Designing a minibinder for a Halogranum DUF7344 protein

The target is a DUF7344 domain-containing protein from Halogranum, possibly just one domain of it. Its site is mostly helical and mixes charged, polar and hydrophobic side chains. The binder is a 71-residue minibinder. Every structure and binding outcome here is computed, not measured.

Target sequence: MSVEDRGSTFTIATTDDDLDADIPAETASDVFANARRRAVLTCLRDRDSTMEIDELAEAVAAEEFGTSREEVPEDRFERVLVSLHHTHLPKLADASIVSITQTNGVHVTGNAAAFEVLA

Starting binder: QPPPYEPAYVKADTKEEALRKARRVSRKLGYEFKEENAAYFKSMGKWYVPLNRKGFDPDYYPYDDYYEIEQ

A model of the two together, with the target as the first chain:
Amino acid sequence: MSVEDRGSTFTIATTDDDLDADIPAETASDVFANARRRAVLTCLRDRDSTMEIDELAEAVAAEEFGTSREEVPEDRFERVLVSLHHTHLPKLADASIVSITQTNGVHVTGNAAAFEVLA
Amino acid sequence: QPPPYEPAYVKADTKEEALRKARRVSRKLGYEFKEENAAYFKSMGKWYVPLNRKGFDPDYYPYDDYYEIEQ
């Protein structure tokens, strides 16, 4: 993440290091009210705890469409990809449910504590 | 009934072209966007700029999909 704007941001360290690693129940309830956000976390738990955004979007789109990846229309995949990038991944990251790195493409890593809430 | 503020995106072969499209959509249709949200997706081979109308709520379920605006 090339955000200079830390607030940009994301840095948990901007508040308390004592912010617990557990995700508050109220926060989990709000974030997991959306099926696409639940699907993201399920993919990270069940397939690979770190996934590139394109791979993640492909898996989510296939699950939502109820088909194999090859049968998902390109416009459906494109819509999921854009919404993950702009809406859902930022929301998940702000809640400390995932973390996003840009070392070699955009990668999304699920927080282990979040997997417990999902289960 | 879909609300008049469905989220949207534009796409183009270059970042600058995508941003120019986003500026036109913003002026003509009242969408808002941030230049730092422009992103290249390898699977699509293009640059994308997402846009939202005022009052967009990312927690509202009908807004899960962004729809292309051709410019």

The site centres on the target's helical stretch from Glu74 to Lys91, joined by Asp30, Asn34, Arg36, Arg37, Glu52 and Asp54. The binder meets it with three strands and several loops. All mutations are in the binder, and each design is made from and compared with the reference, the best design so far, initially the starting binder.

1. Does Asn37His make this a weaker binder of the target? No, predicted binding is essentially unchanged. The binder's loop residue Asn37 rests against target His86, and histidine does the same. The ring finds no new partner, and the reference stays.

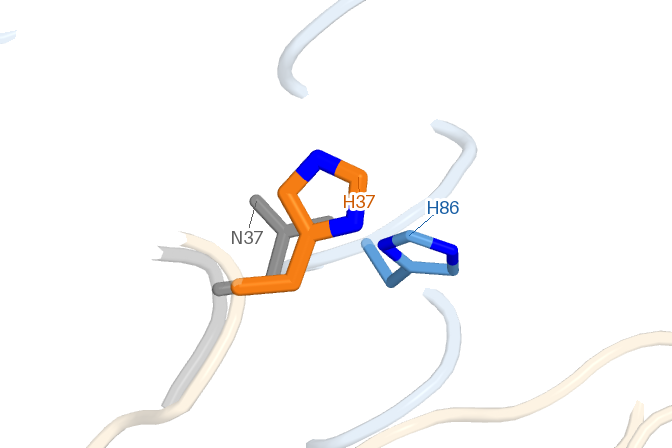
Asn37His beside target His86, with the old side chain gray, the new one orange and the target's residues blue. Dashes in these pictures mark polar contacts in a single prediction; the text counts only contacts that most of the models share.

2. Does Tyr9Phe help, hurt or make no difference? It helps predicted binding. On the binder's first strand, Tyr9 lies against target Glu78 and Val82 and hydrogen-bonds to Glu78. Phenylalanine lacks the hydroxyl and loses that bond, but keeps the packing. The ring seems to be what counts, perhaps because the bond does not repay the cost of taking a hydroxyl out of water. This design becomes the reference.

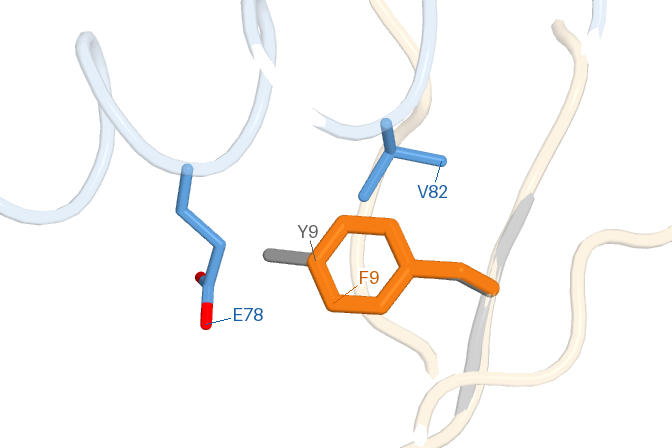
Tyr9Phe with target Glu78 and Val82.

3. What is the binding consequence of Phe9Gln + Asn52Ser + Asp59Glu? Greatly reduced binding is predicted. Gln9 touches target Val82 but not Glu78, and Ser52 loses the loop's hydrogen bond to target His86. Glu59 keeps the salt bridges to target Arg37 and Lys91. Elsewhere, binder Asp64 loses hydrogen bonds and binder Asp65 loses its bridge to target Arg36. The blame cannot be divided among the mutations, and none is kept.

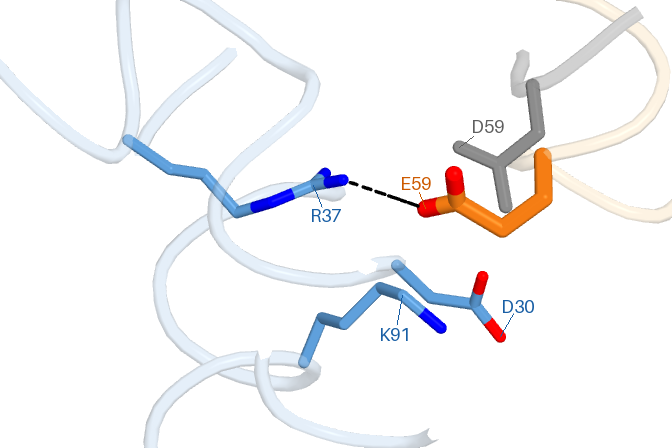
Asp59Glu with target Asp30, Arg37 and Lys91.

4. Is the binder weaker with Met44Phe? No, it is expected to bind about as well. Binder Met44, in a loop, nestles against target Glu74, Phe77 and Glu78. Phenylalanine keeps these neighbours and also reaches target Leu81, while binder Asp64 and Asp65 trade polar contacts. Either large hydrophobic side chain appears to suit this patch. The reference is unchanged.

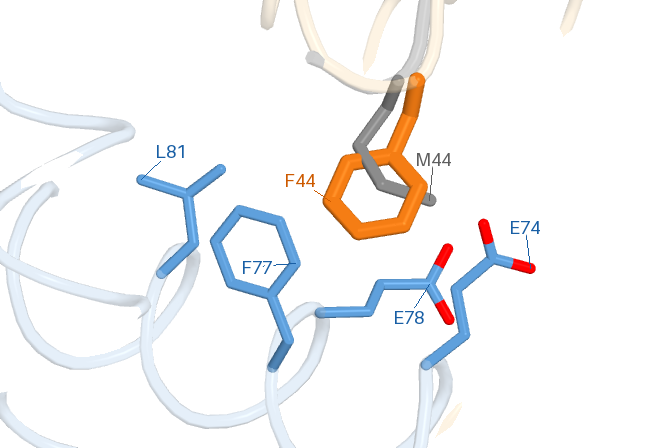
Met44Phe with target Glu74, Phe77, Glu78 and Leu81.

5. Is Phe9Tyr + Met44Val + Asp65Arg helpful, harmful or neutral? Very harmful, by prediction. Tyr9 regains its hydrogen bond to target Glu78 but reverses the favorable change of design 2. The shorter Val44 retains only target Phe77. Binder Asp65, in a loop, pairs with target Arg36 and Arg76, whereas Arg65 has no lasting partner, plausibly because like charges repel. Each may contribute, and all are dropped.

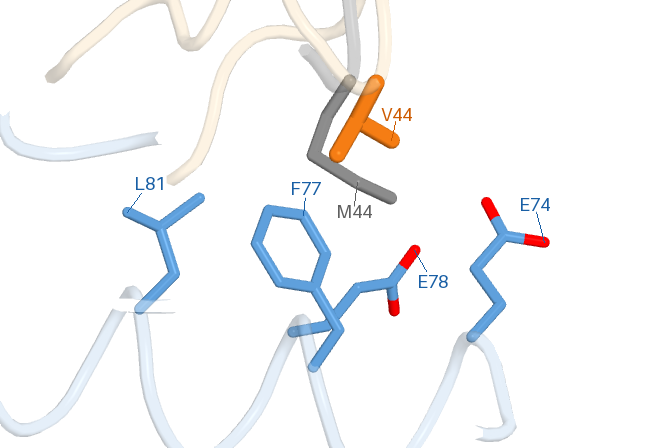
Met44Val with target Glu74, Phe77, Glu78 and Leu81.

6. What does Tyr48His mean for binding? Modelled binding is about the same. Tyr48, on the binder's third strand, hydrogen-bonds to target Glu78 and leans on both Glu78 and Val82. Histidine, another flat ring that can donate a hydrogen bond, reproduces these contacts, which probably explains the tolerance. The reference keeps tyrosine.

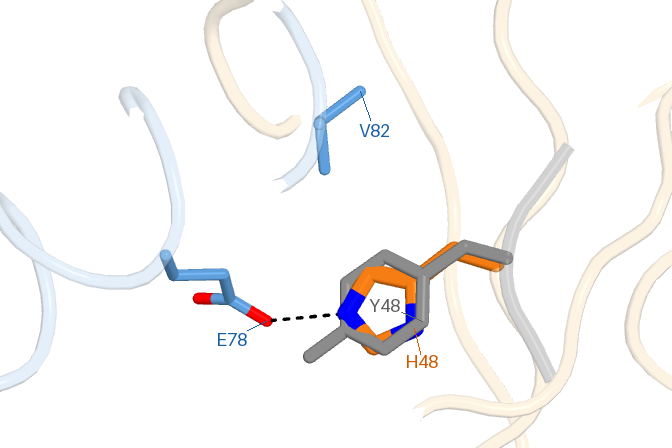
Tyr48His with target Glu78 and Val82.

7. Does Phe9Leu + Asp59Glu + Asp64Ser weaken the binder? Yes, it is predicted to be far weaker. Leu9 keeps target Val82 but loses Glu78, and Glu59 bridges to target Lys91 but no longer to Arg37. Binder Asp64 ties its loop to target Asn34 and His88 and, through backbone hydrogen bonds, to Arg36 and Ser83; serine only grazes Arg36. These losses come together, so this design cannot rank them. It is set aside.

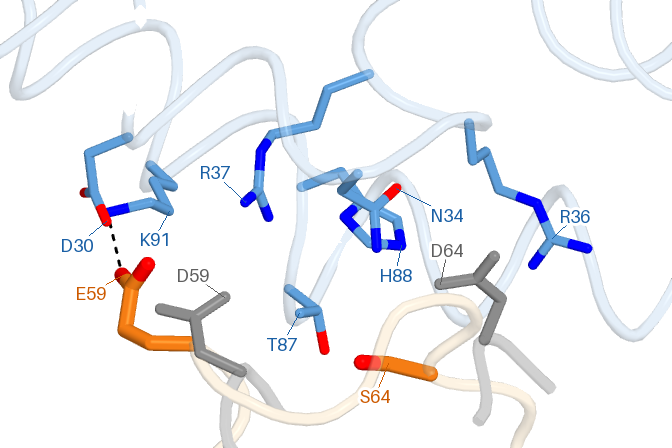
Asp59Glu and Asp64Ser with target Asp30, Asn34, Arg36, Arg37, Thr87, His88 and Lys91.

8. How does Phe41Ile rate: help, harm or neither? It harms predicted binding. Phe41, on the binder's second strand, covers target Leu81, Val82 and His85. Isoleucine misses Val82, and nearby binder Ser43 loses its backbone hydrogen bond to target Asp54 and its contact with Phe77. A smaller, branched side chain apparently covers this surface less well than a ring. Phe41 stays.

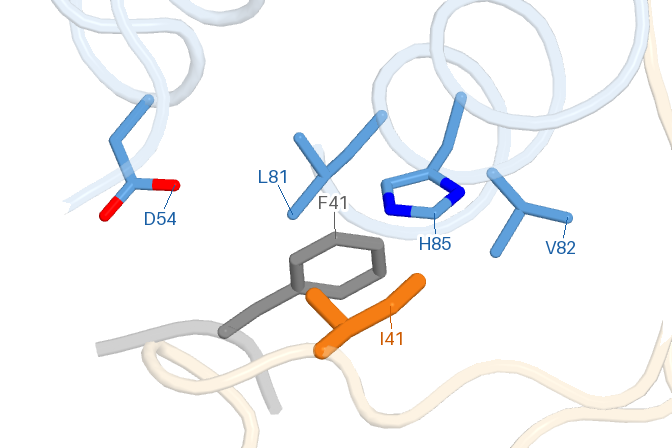
Phe41Ile with target Asp54, Leu81, Val82 and His85.

9. What follows for binding from Phe9Leu alone? Sharply reduced binding is computed. Leucine again touches target Val82 without Glu78. The binder shifts on the target, and its Asp64, Asp65 and Tyr66 lose contacts with target Ser83 or Arg36, while the latter two form new ones with Arg79. Hydrophobicity alone seems insufficient at position 9, and this mutation could by itself account for design 7. The reference stands.

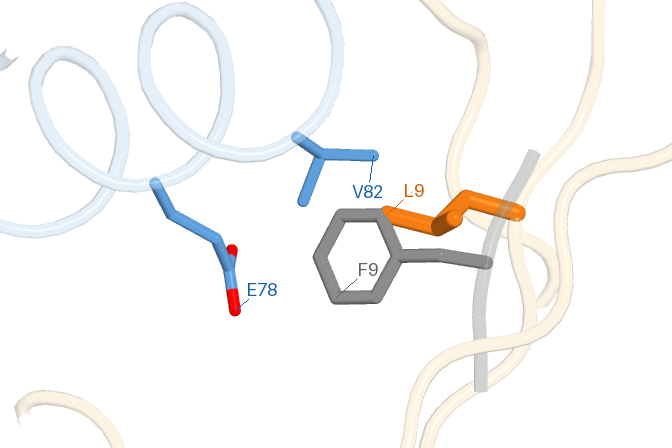
Phe9Leu with target Glu78 and Val82.

10. Does Pro50Leu + Asn52Gln + Asp59Gln make a weaker binder? Yes, weaker in the prediction. Leu50, on the binder's third strand, sits against target His86 as proline does, but Gln52 fails to keep the hydrogen bond to it. Neutral Gln59 gives up the salt bridges to target Arg37 and Lys91. The lost charge is a plausible cause, though it is not tested separately. None of these is carried forward.

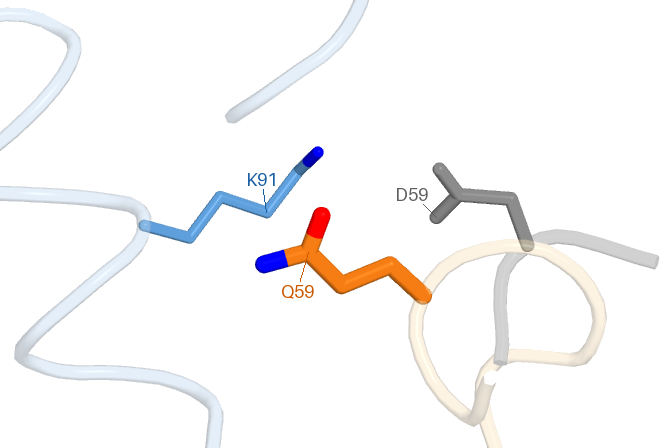
Asp59Gln near target Lys91, with the old binder laid onto the new pose.

11. Does Pro58Tyr help, hurt or leave things level? It leaves predicted binding level. The binder's loop residue Pro58 touches target Thr87, while tyrosine makes no consistent contact with the target. Binder Lys11 gains some packing against target Glu78. The proline's contact appears dispensable, but with no improvement the reference remains.

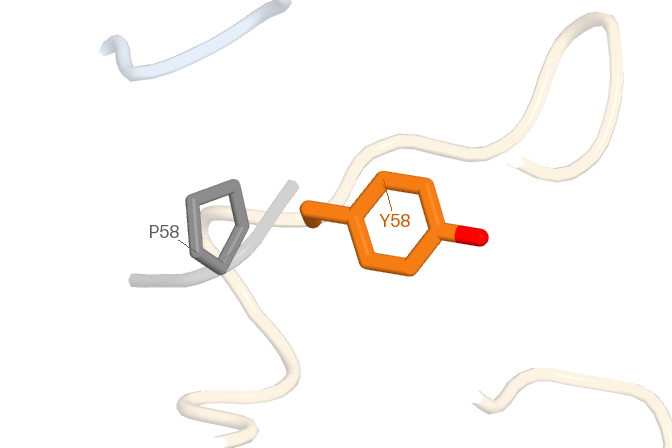
Pro58Tyr, with the old binder laid onto the new pose and no target residue close enough to draw.

12. How does Tyr48Arg affect binding? Much reduced binding is expected. Arginine might seem a natural partner for target Glu78, yet it loses tyrosine's hydrogen bond and packing there and merely brushes target Val82 and His85. The binder moves, and its Phe9 and Lys11 also let go of Glu78. Set beside design 6, this suggests that position 48 needs a ring's shape more than a complementary charge. Tyr48 is retained.

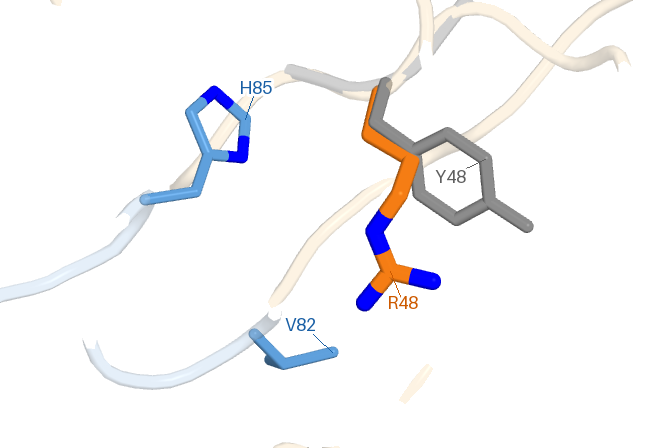
Tyr48Arg with target Val82 and His85, the old binder laid onto the new pose.

13. Is the binder weakened by Tyr48Ser + Asp64Ile + Tyr66Lys? Yes, severely, according to the prediction. Ser48 hardly reaches target Val82, and Ile64 makes none of the aspartate's hydrogen bonds. Binder Tyr66, in a loop, spans target Val82, Ser83, His86 and Thr87 and hydrogen-bonds to Thr87; lysine only skims target Asp75 and Arg79. The binder settles in a different position. With so much removed at once, no single cause emerges, and the design is discarded.

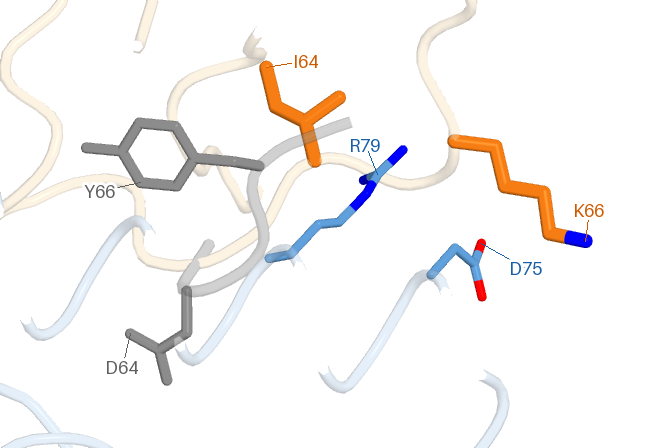
Tyr66Lys and Asp64Ile with target Asp75 and Arg79, the old binder laid onto the new pose.

14. Is Lys42Val + Asp65Asn + Tyr67Trp a help, a hindrance or neutral? A hindrance to modelled binding. In the binder's loops, Val42 loses the salt bridge to target Glu52, and Asn65 loses those to target Arg36 and Arg76. Trp67 lies against target Arg79 just as tyrosine does. The missing charge pairs are the likeliest explanation, although no mutation is isolated. The reference holds.

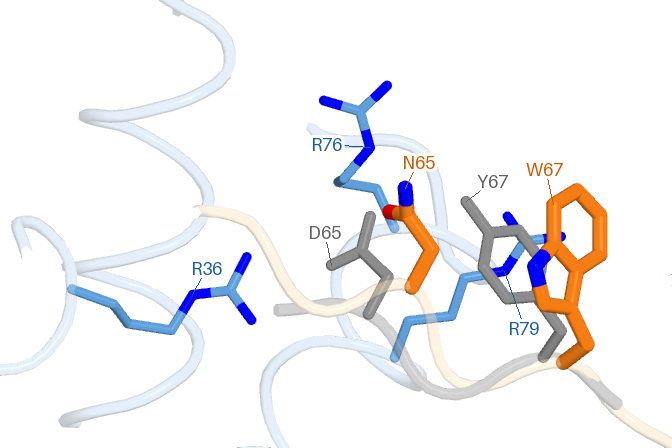
Asp65Asn and Tyr67Trp with target Arg36, Arg76 and Arg79.

15. What is the consequence of Phe9Ile for binding? Predicted binding is greatly reduced. Like leucine, isoleucine keeps target Val82 and loses Glu78. The binder shifts, and its Tyr66 leaves target Ser83 and His86 and meets Arg79. This supports the inference that an aromatic ring at position 9 helps seat the whole binder. Phe9 remains.

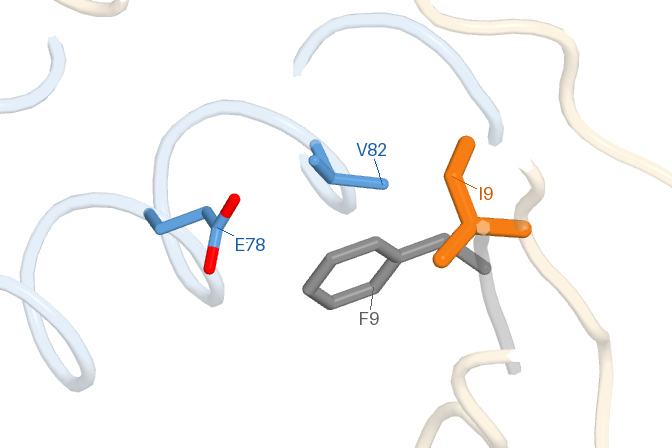
Phe9Ile with target Glu78 and Val82.

16. Does Met44Phe + Asn52Val + Glu70Asp make this a weaker binder? No, it is predicted to be a stronger one. Phe44 again adds target Leu81 to its neighbours. Val52 gives up the hydrogen bond to target His86, but binder Asn37 and Tyr66 now form their own, and Asn37 gains a backbone hydrogen bond to target His85. Binder position 70 has no persistent target contact before or after. Met44Phe alone is neutral in design 4, so the gain seems to need at least one of the other mutations. This design becomes the reference.

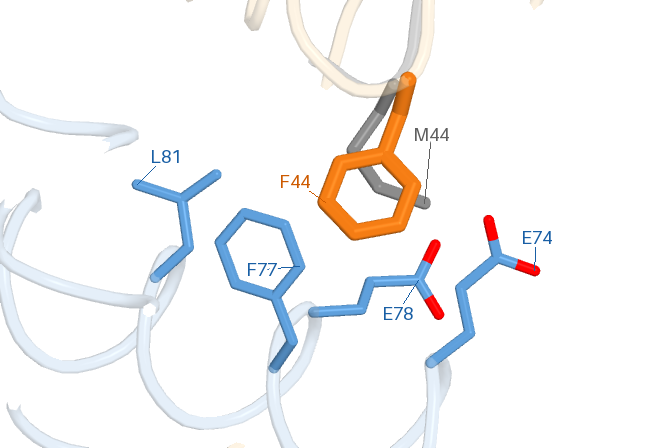
Met44Phe with target Glu74, Phe77, Glu78 and Leu81.

The best design overall is design 16, which carries Tyr9Phe + Met44Phe + Asn52Val + Glu70Asp. It is predicted to bind far better than the starting binder, and its interface is modelled with confidence.

Final binder: QPPPYEPAFVKADTKEEALRKARRVSRKLGYEFKEENAAYFKSFGKWYVPLVRKGFDPDYYPYDDYYEIDQ

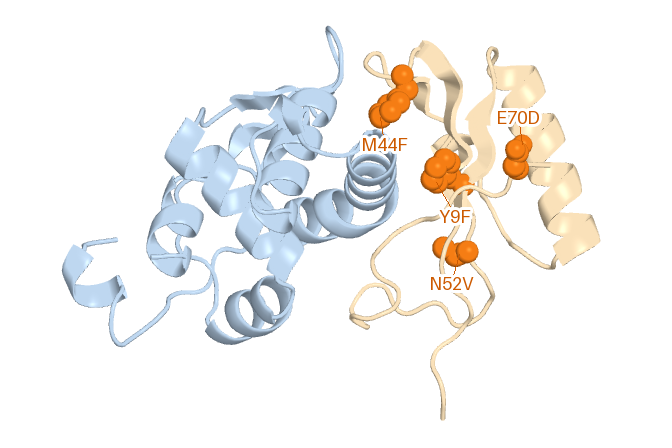
The whole final complex, with the target pale blue, the binder pale orange and the side chains that differ from the start as orange spheres.

The predictions favor aromatic rings over the target's Glu78, Leu81, Val82 and His85. In the binder, that means phenylalanine at 9, phenylalanine rather than isoleucine at 41, and tyrosine or histidine at 48. Methionine or phenylalanine at binder position 44 covers the patch around target Phe77. Binder Tyr66 spans target Val82 to Thr87, and hydrogen bonds to target His86 need not come from binder position 52.

Around this core, the predictions favor keeping the charge pairs: binder Asp59 with target Arg37 and Lys91, binder Asp64 and Asp65 with target Arg36, and binder Lys42 with target Glu52. This advice is less certain, as is that for Tyr66, because these positions change only in combination. The clearest things to avoid are leucine or isoleucine at binder position 9 and arginine at 48, each of which alone shifts the binder and greatly weakens predicted binding.